# Side-chain swaps in an antibody Fv against an RWD domain-containing protein

The target was an RWD domain-containing protein from the virilis group: MSECEEAERKDKLESVARFNKNLQSNEVLTLHYLGLPYMVLCRSPQLRLKVPLSTCNYLDGETEGIALQLIFTCPANYPLQLPIVEMVEKRNVNRELDKKLREEIAVALEQHLGLYMIVPVVTRVQMLLNNELRHH

The starting Fv, with heavy (HC) and light (LC) chains each numbered sequentially: VH: EVQLVESGGGLVQPGGSLRLSCAASGYTFTDRSINWVRQAPGKGLEWVGWIDTGTGITTYAADFKRRFTFSLDTSKSTAYLQMNSLRAEDTAVYYCAKTGPSPKIAAYYLDVWGQGTLVTVSS VL: DIQLTQSPSSLSASVGDRVTITCSASQDIYHQLNWYQQKPGKAPKVLIYFASKLISGVPSRFSGSGSGTDFTLTISSLQPEDFATYYCQQTLELPWTFGQGTKVEIK

The predicted pose of the binder on its target:
Amino acid sequence: MSECEEAERKDKLESVARFNKNLQSNEVLTLHYLGLPYMVLCRSPQLRLKVPLSTCNYLDGETEGIALQLIFTCPANYPLQLPIVEMVEKRNVNRELDKKLREEIAVALEQHLGLYMIVPVVTRVQMLLNNELRHH
Amino acid sequence: EVQLVESGGGLVQPGGSLRLSCAASGYTFTDRSINWVRQAPGKGLEWVGWIDTGTGITTYAADFKRRFTFSLDTSKSTAYLQMNSLRAEDTAVYYCAKTGPSPKIAAYYLDVWGQGTLVTVSS
Amino acid sequence: DIQLTQSPSSLSASVGDRVTITCSASQDIYHQLNWYQQKPGKAPKVLIYFASKLISGVPSRFSGSGSGTDFTLTISSLQPEDFATYYCQQTLELPWTFGQGTKVEIK
Repeated sequence: MSECEEAERKDKLESVARFNKNLQSNEVLTLHYLGLPYMVLCRSPQLRLKVPLSTCNYLDGETEGIALQLIFTCPANYPLQLPIVEMVEKRNVNRELDKKLREEIAVALEQHLGLYMIVPVVTRVQMLLNNELRHH
Repeated sequence: EVQLVESGGGLVQPGGSLRLSCAASGYTFTDRSINWVRQAPGKGLEWVGWIDTGTGITTYAADFKRRFTFSLDTSKSTAYLQMNSLRAEDTAVYYCAKTGPSPKIAAYYLDVWGQGTLVTVSS
Repeated sequence: DIQLTQSPSSLSASVGDRVTITCSASQDIYHQLNWYQQKPGKAPKVLIYFASKLISGVPSRFSGSGSGTDFTLTISSLQPEDFATYYCQQTLELPWTFGQGTKVEIK
């Protein structure tokens, strides 16, 4: 392999990495344009986002309504690899709901491998929270 | 009543170290992040960083990453700011503040502040 | 890092005046902007969050507006207790950053 061929190979690998970074930036813009609330925790070494979710009747300190925050940690090759998704700052989330949420997040991630995953996960979790409110 | 009280400020020589405390009361300490914000005399506000009191995960503004360390004693509902390699430009009032709740929207804000503690770095 | 630039840096006004302070962000921050009031020798106090949401107990003469990159704090009728320095703060992206402040002084 000539030095010219190695330089071209390295340049192609850098272009793929830049492409994935562009996809990740476009996904954040999609959250923005959809009006979904979020906070960027960092962009390097990995993109980390925090997304709050609640039912419409949630008030801090109340026993009705449900709230939580999702933290997405995206590896450099996201969306070709799954992000780590953590539930934090949970309010009025019992053990059975927590388990159901974890299972549904895992399903949503697997169904969207190679595609943007944050909006599908957020949407699925929001639907679950709203459904739980209807069942008391 | 929710209260944050800073302590540990004082006079220190350049290159020295100082540890600030932020004692919290009136709420569940592990429910909200503790933020450190400083203000040099006659200047504006500068975010130093935060510590998630539930997980211990820290985030620092870039200038402070190598010199400042946050820690917790959750049994005392207290956050700490360890400052090392202090410089004259670190002279400021240091505030701790807790992040307020608003899970309906991503409305992060600093809802309760301590009264601040003065750090003076001077020979 | 997201930079916030406030305008003006200071202003003089009389009791009863309408006061407008602007905050411009270096990139689109959606509605993730707060306003704080700080009186001399005191800690800052949050007035408005999420660009336009008034904190409970803050007088209704305070209002906030804007989205994207341009935001405004308005005091509809300035009162003696409103002479202070006002700061905007963005919360879209860490590190959180503040504007440089706007000092409102008595004329």

All structures and binding outcomes here are a computer model's predictions, not measurements.

## HC D31S + R32Y + G100Q + P101T

In the first candidate, four HC loop residues changed. Asp31 had formed a salt bridge with target Arg91, while Arg32 paired with target Asp60 but sat near the like-charged Arg91. Gly100 had no steady contact, and Pro101 rested against Asp60.

The combination was predicted to be helpful and became the working design. HC Tyr32 and Gln100 both hydrogen-bonded to target Asp60, Thr101 bonded to Gln69, and Ser31 bonded to Lys90 and Arg91. Neutral polar groups may suit this patch of mixed charges, though no single swap could be credited.

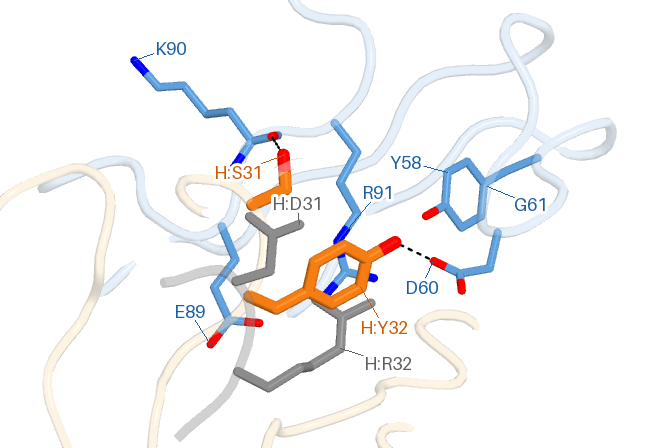
HC R32Y and D31S near target Asp60, Lys90 and Arg91, with old side chains gray, new ones orange and target residues blue. Each close-up shows one of several predicted models, with close polar atoms joined by dashes; the text counts only contacts that most of the models share.

## HC Q100Y

HC Gln100, in CDR-H3, lay against target Asp60 and hydrogen-bonded to it.

Tyrosine here was predicted to be harmful, so glutamine stayed. The ring still touched Asp60 but made no hydrogen bond, suggesting that a flexible amide reached the carboxylate more easily.

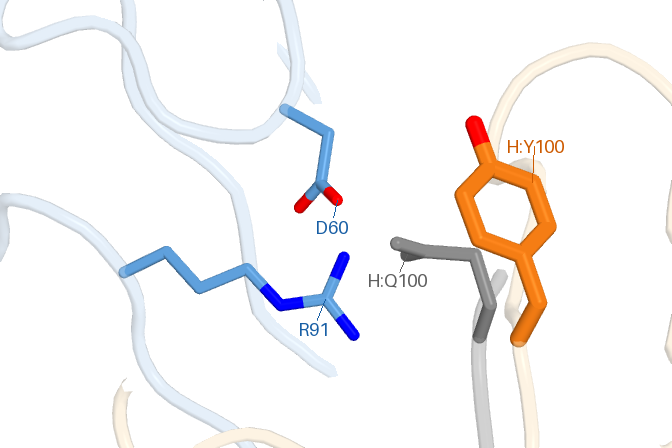
HC Q100Y beside target Asp60 and Arg91.

## HC Y108K

HC Tyr108, also in CDR-H3, pressed against target Met39 and Gln69 and hydrogen-bonded to the latter.

The prediction for lysine was severely harmful, and the swap was dropped. No reliable complex could be modelled. Lysine probably could not replace the ring's broad surface, and its charge may have been unwelcome near target Lys50.

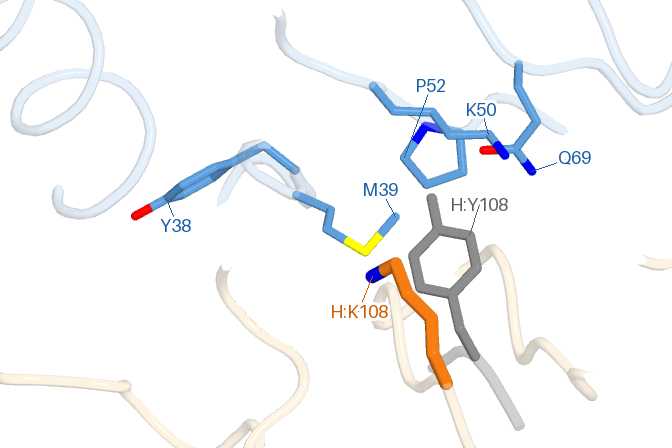
HC Y108K among target Met39, Lys50 and Gln69.

## HC S31K + S33T + P103T + I105V

HC Ser31 bonded to target Lys90 and Arg91, and Pro103 lay against Ser54 and Tyr58. HC Ser33 and Ile105 only grazed target Glu89 and Pro37, respectively.

This candidate was predicted to be harmless but no improvement, and was not kept. HC Lys31 retained the backbone bond to target Arg91 while bringing like charges together. HC Thr103 gained a backbone bond to target Ser54, and Thr33 and Val105 remained marginal. Small gains and losses may have cancelled.

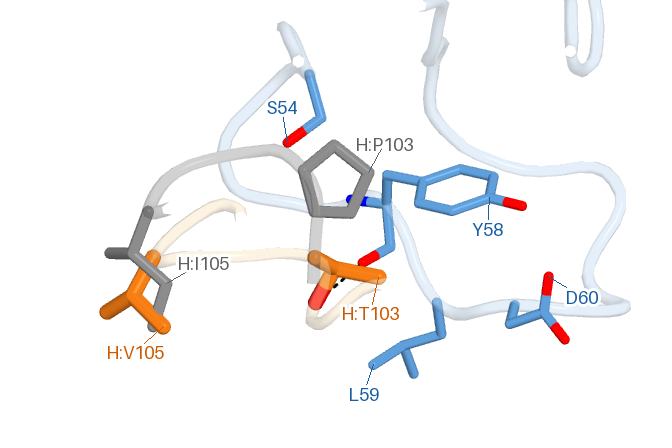
HC P103T and I105V with target Ser54, Tyr58 and Asp60, the old binder laid onto the new pose.

## HC S31T + S33R + P103T + LC L94I

HC Ser31, Ser33 and Pro103 started from the contacts just described. LC Leu94, in CDR-L3, nestled against target Met39 and Leu41 and shared a backbone hydrogen bond with Val40.

Together these swaps were predicted to be very harmful and were discarded. The model gave no trustworthy pose to inspect. HC P103T had been tolerated in other company, so suspicion fell more on the rest, perhaps the bulky Arg33, but none was isolated.

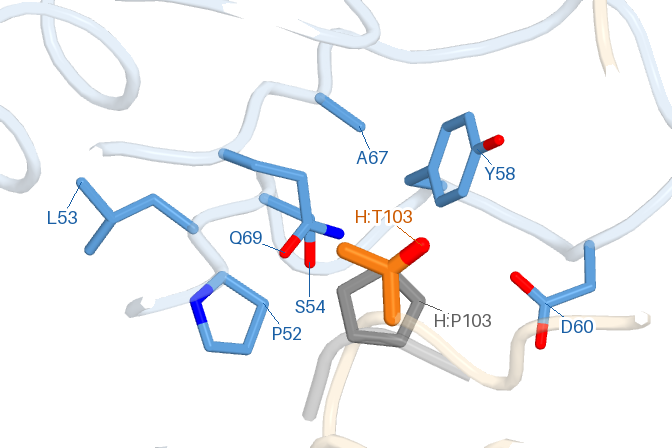
HC P103T near target Ser54, Tyr58 and Ala67.

## HC T99M

HC Thr99, at the base of CDR-H3, had no lasting contact with the target.

Methionine was predicted to be helpful and joined the working design. It only brushed target Lys50 and Glu89, while HC Thr101 moved its hydrogen bond from target Gln69 to Glu89. These contacts did not clearly explain the gain; the longer side chain may have supported the loop.

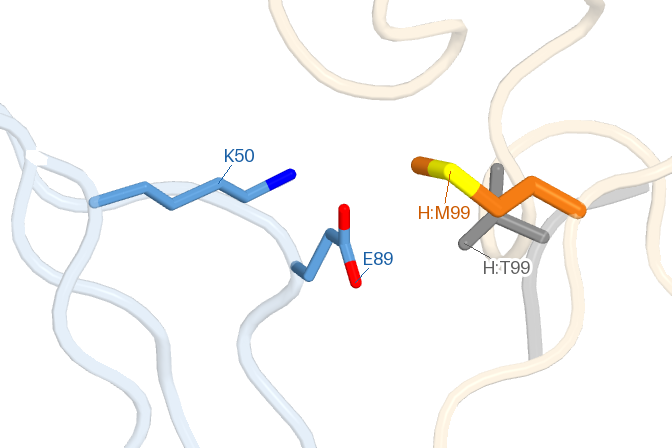
HC T99M with target Lys50 and Glu89.

## HC S31G

HC Ser31, in CDR-H1, now held the target only by a backbone hydrogen bond to Arg91.

Removing its side chain was predicted to be harmless, with no gain, so serine remained. Glycine made the same bond, as lysine had, implying that the main chain did the work here.

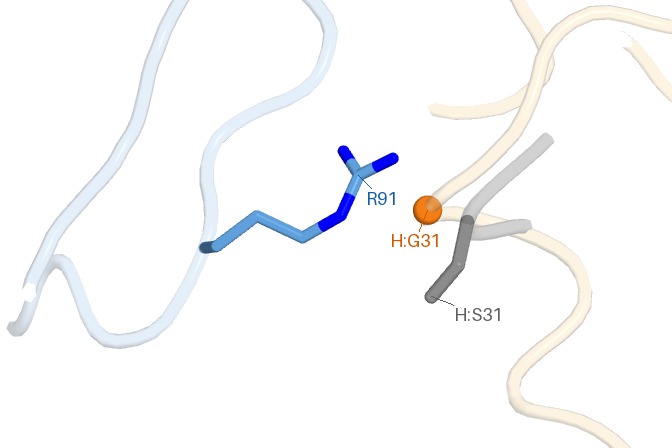
HC S31G beside target Arg91.

## HC Y32H + S33G + A106H + Y108V

HC Tyr32 bonded to target Asp60, and Ser33 skimmed Glu89. HC Ala106 sat against target Pro37 and Pro52, while Tyr108 covered Met39 and Gln69.

This set was rejected after a strongly harmful prediction. No dependable pose emerged. Losing two tyrosines and crowding the prolines with histidine were plausible causes, but could not be separated.

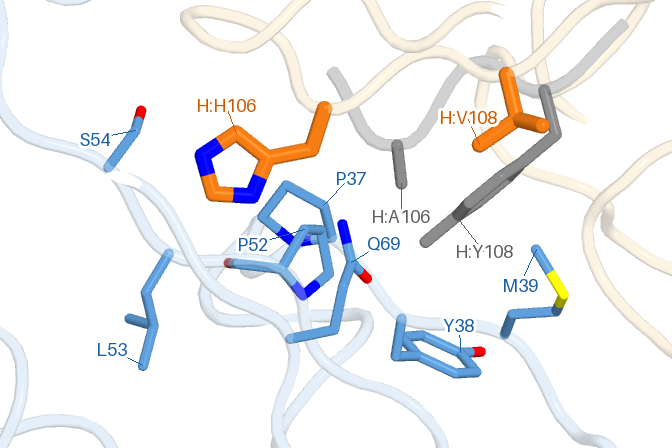
HC A106H and Y108V near target Pro37, Met39, Pro52 and Gln69.

## LC E93Q

LC Glu93, in CDR-L3, touched target Val40 and formed a salt bridge with Arg43.

The swap to glutamine was predicted to be harmful, and glutamate was retained. Gln93 still touched Val40, but an ordinary hydrogen bond to Arg43 replaced the salt bridge. Since the two side chains are nearly the same shape, the charge was probably what mattered.

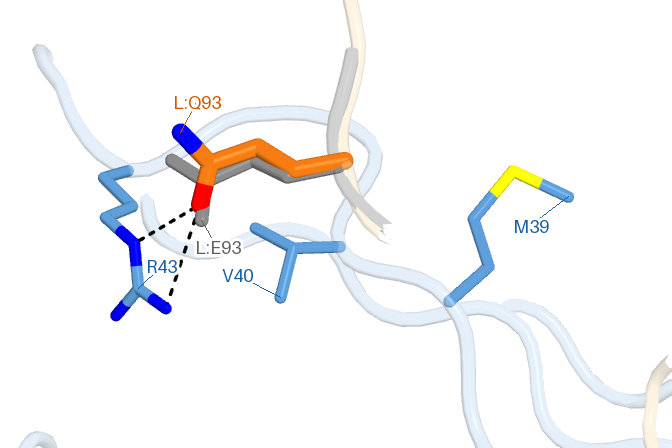
LC E93Q with target Val40 and Arg43.

## HC T101S + LC L92I + E93I + L94F

HC Thr101 bonded to target Glu89. LC Leu92 and Leu94 made backbone bonds to target Val40, Leu94 also contacted Met39 and Leu41, and Glu93 paired with Arg43.

The model predicted a markedly harmful effect, leaving the working design unchanged. LC Ile92 lost its backbone bond and Ile93 could form no salt bridge, although Phe94 preserved leucine's contacts. HC Ser101 bonded to target Arg91 instead, and HC Trp50 lost touch with Met39. The missing charge likely contributed, as with E93Q, but its share was unknown.

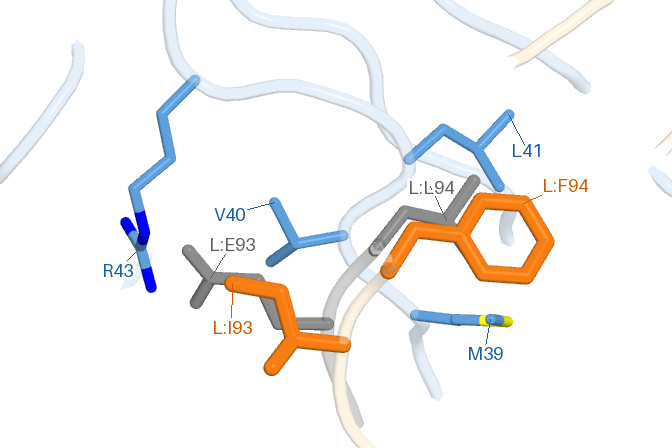
LC L94F and E93I along target Met39, Val40, Leu41 and Arg43.

## HC K104W

HC Lys104, in CDR-H3, leaned on target Cys56 and hydrogen-bonded to its backbone.

Tryptophan was predicted to be harmful and was not adopted. It lay against target Thr55 and Cys56 without that bond, and HC Thr101 lost its bond to Glu89. The added surface apparently did not make up for the polar contacts.

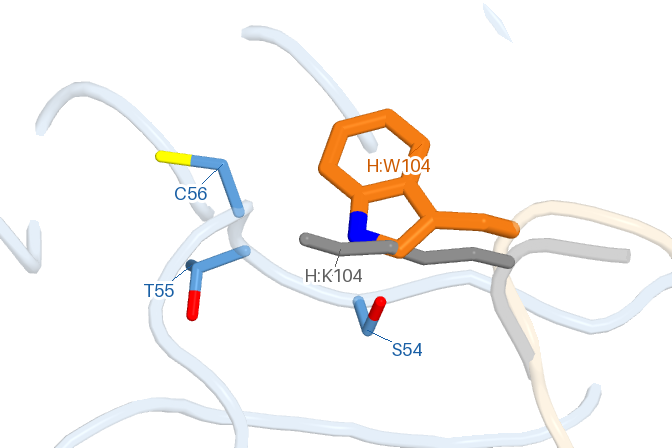
HC K104W beside target Ser54, Thr55 and Cys56.

## HC D52I

HC Asp52, in CDR-H2, contacted target Val88 and sat close to the like-charged Glu89.

Isoleucine was predicted to be highly harmful, so aspartate stayed. The Val88 contact survived, but HC Thr101 and Lys104 lost their bonds to target Glu89 and Cys56, and Tyr108 lost some packing. Aspartate may have organized the neighbouring loops, which would outweigh any local repulsion.

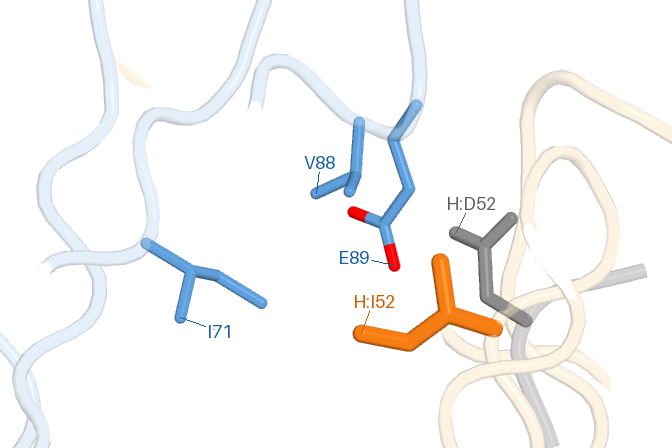
HC D52I near target Ile71, Val88 and Glu89.

## HC W50V

HC Trp50, in CDR-H2, lay against target Met39 and Leu41.

Shrinking it to valine was predicted to be harmful, and the candidate was set aside. Val50 made no steady target contact, and LC Leu94 lost its hold on Met39. The large ring seemed necessary to fill out this hydrophobic cluster.

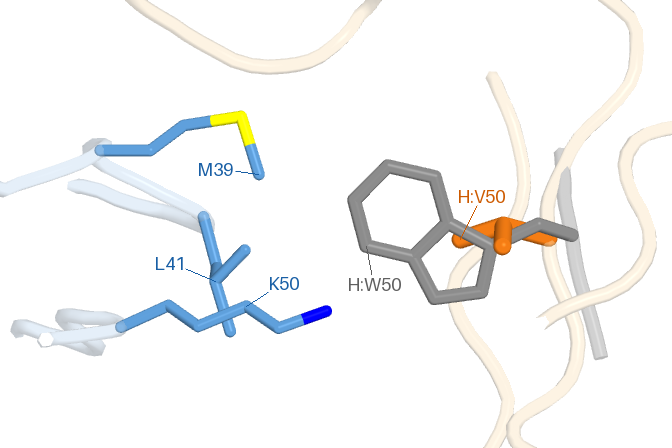
HC W50V with target Met39, Leu41 and Lys50.

## HC A106G

HC Ala106, in CDR-H3, rested its methyl group against target Pro37 and Pro52.

Glycine was predicted to be helpful and was carried forward. It made only faint contact with the prolines, while HC Pro103 gained contact with target Ala67. Less bulk or a freer backbone may have let the loop settle better.

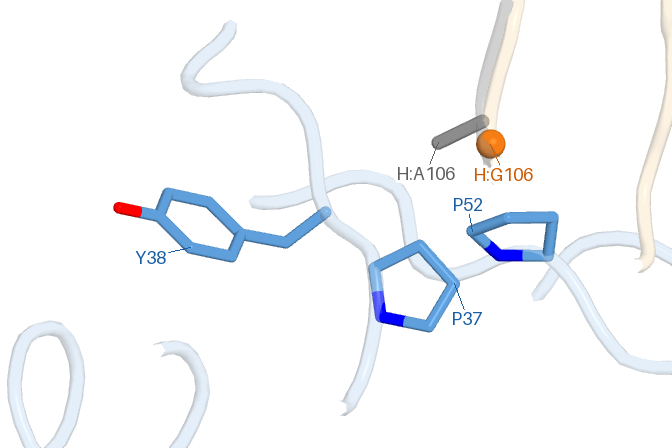
HC A106G beside target Pro37, Tyr38 and Pro52.

## HC T55S

HC Thr55, in CDR-H2, made only glancing contact with target Met87 and Val88.

Serine was predicted to be harmless without improving anything, so threonine was kept. Ser55 still grazed Val88, suggesting that the methyl group mattered little at this edge.

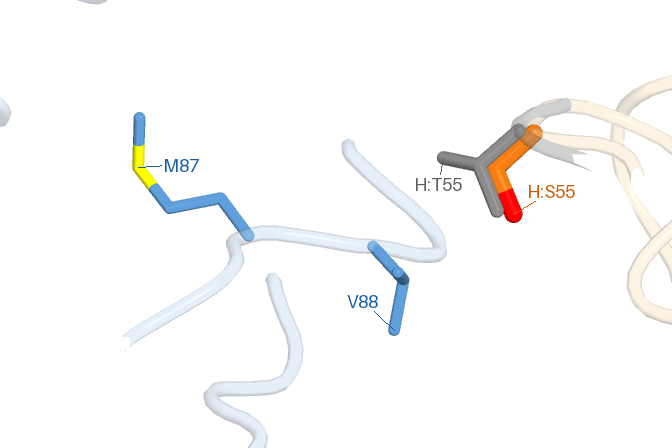
HC T55S near target Met87 and Val88.

## The resulting design and the target's preferences

The best design carried HC D31S + R32Y + T99M + G100Q + P101T + A106G and was predicted to bind far better than the start, with a confidently modelled interface.

Its sequence was: VH: EVQLVESGGGLVQPGGSLRLSCAASGYTFTSYSINWVRQAPGKGLEWVGWIDTGTGITTYAADFKRRFTFSLDTSKSTAYLQMNSLRAEDTAVYYCAKMQTSPKIGAYYLDVWGQGTLVTVSS VL: DIQLTQSPSSLSASVGDRVTITCSASQDIYHQLNWYQQKPGKAPKVLIYFASKLISGVPSRFSGSGSGTDFTLTISSLQPEDFATYYCQQTLELPWTFGQGTKVEIK

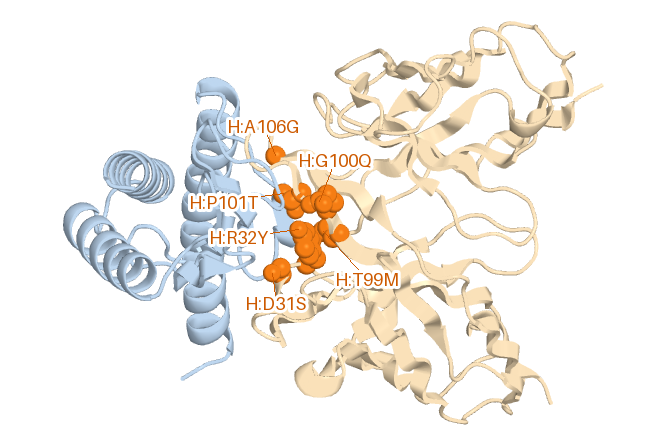
The final complex, with the target pale blue, the binder pale orange and side chains that differ from the start as orange spheres.

The predictions favored large aromatics at HC Trp50 and Tyr108 around target Met39, with LC Leu94 and Trp96 completing the cluster. Alongside it, they favored retaining the backbone bonds from LC Leu92 and Leu94 to target Val40, and a negative charge at LC Glu93 facing Arg43.

Around target Asp60, Glu89 and Arg91, the preferred designs offered neutral hydrogen-bonding side chains at HC Tyr32, Gln100 and Thr101, though only Gln100 was tested alone. HC Lys104 supplied a donor for the backbone of target Cys56. HC Met99, Gly106 and Asp52 were also favored, probably for their effects on loop shape, while HC positions 31 and 55 tolerated smaller residues.

The predictions argued against removing the aromatics near target Met39, neutralizing LC Glu93, trading HC Gln100 or Lys104 for bulky rings, or making HC Asp52 hydrophobic merely because it sat near a like charge.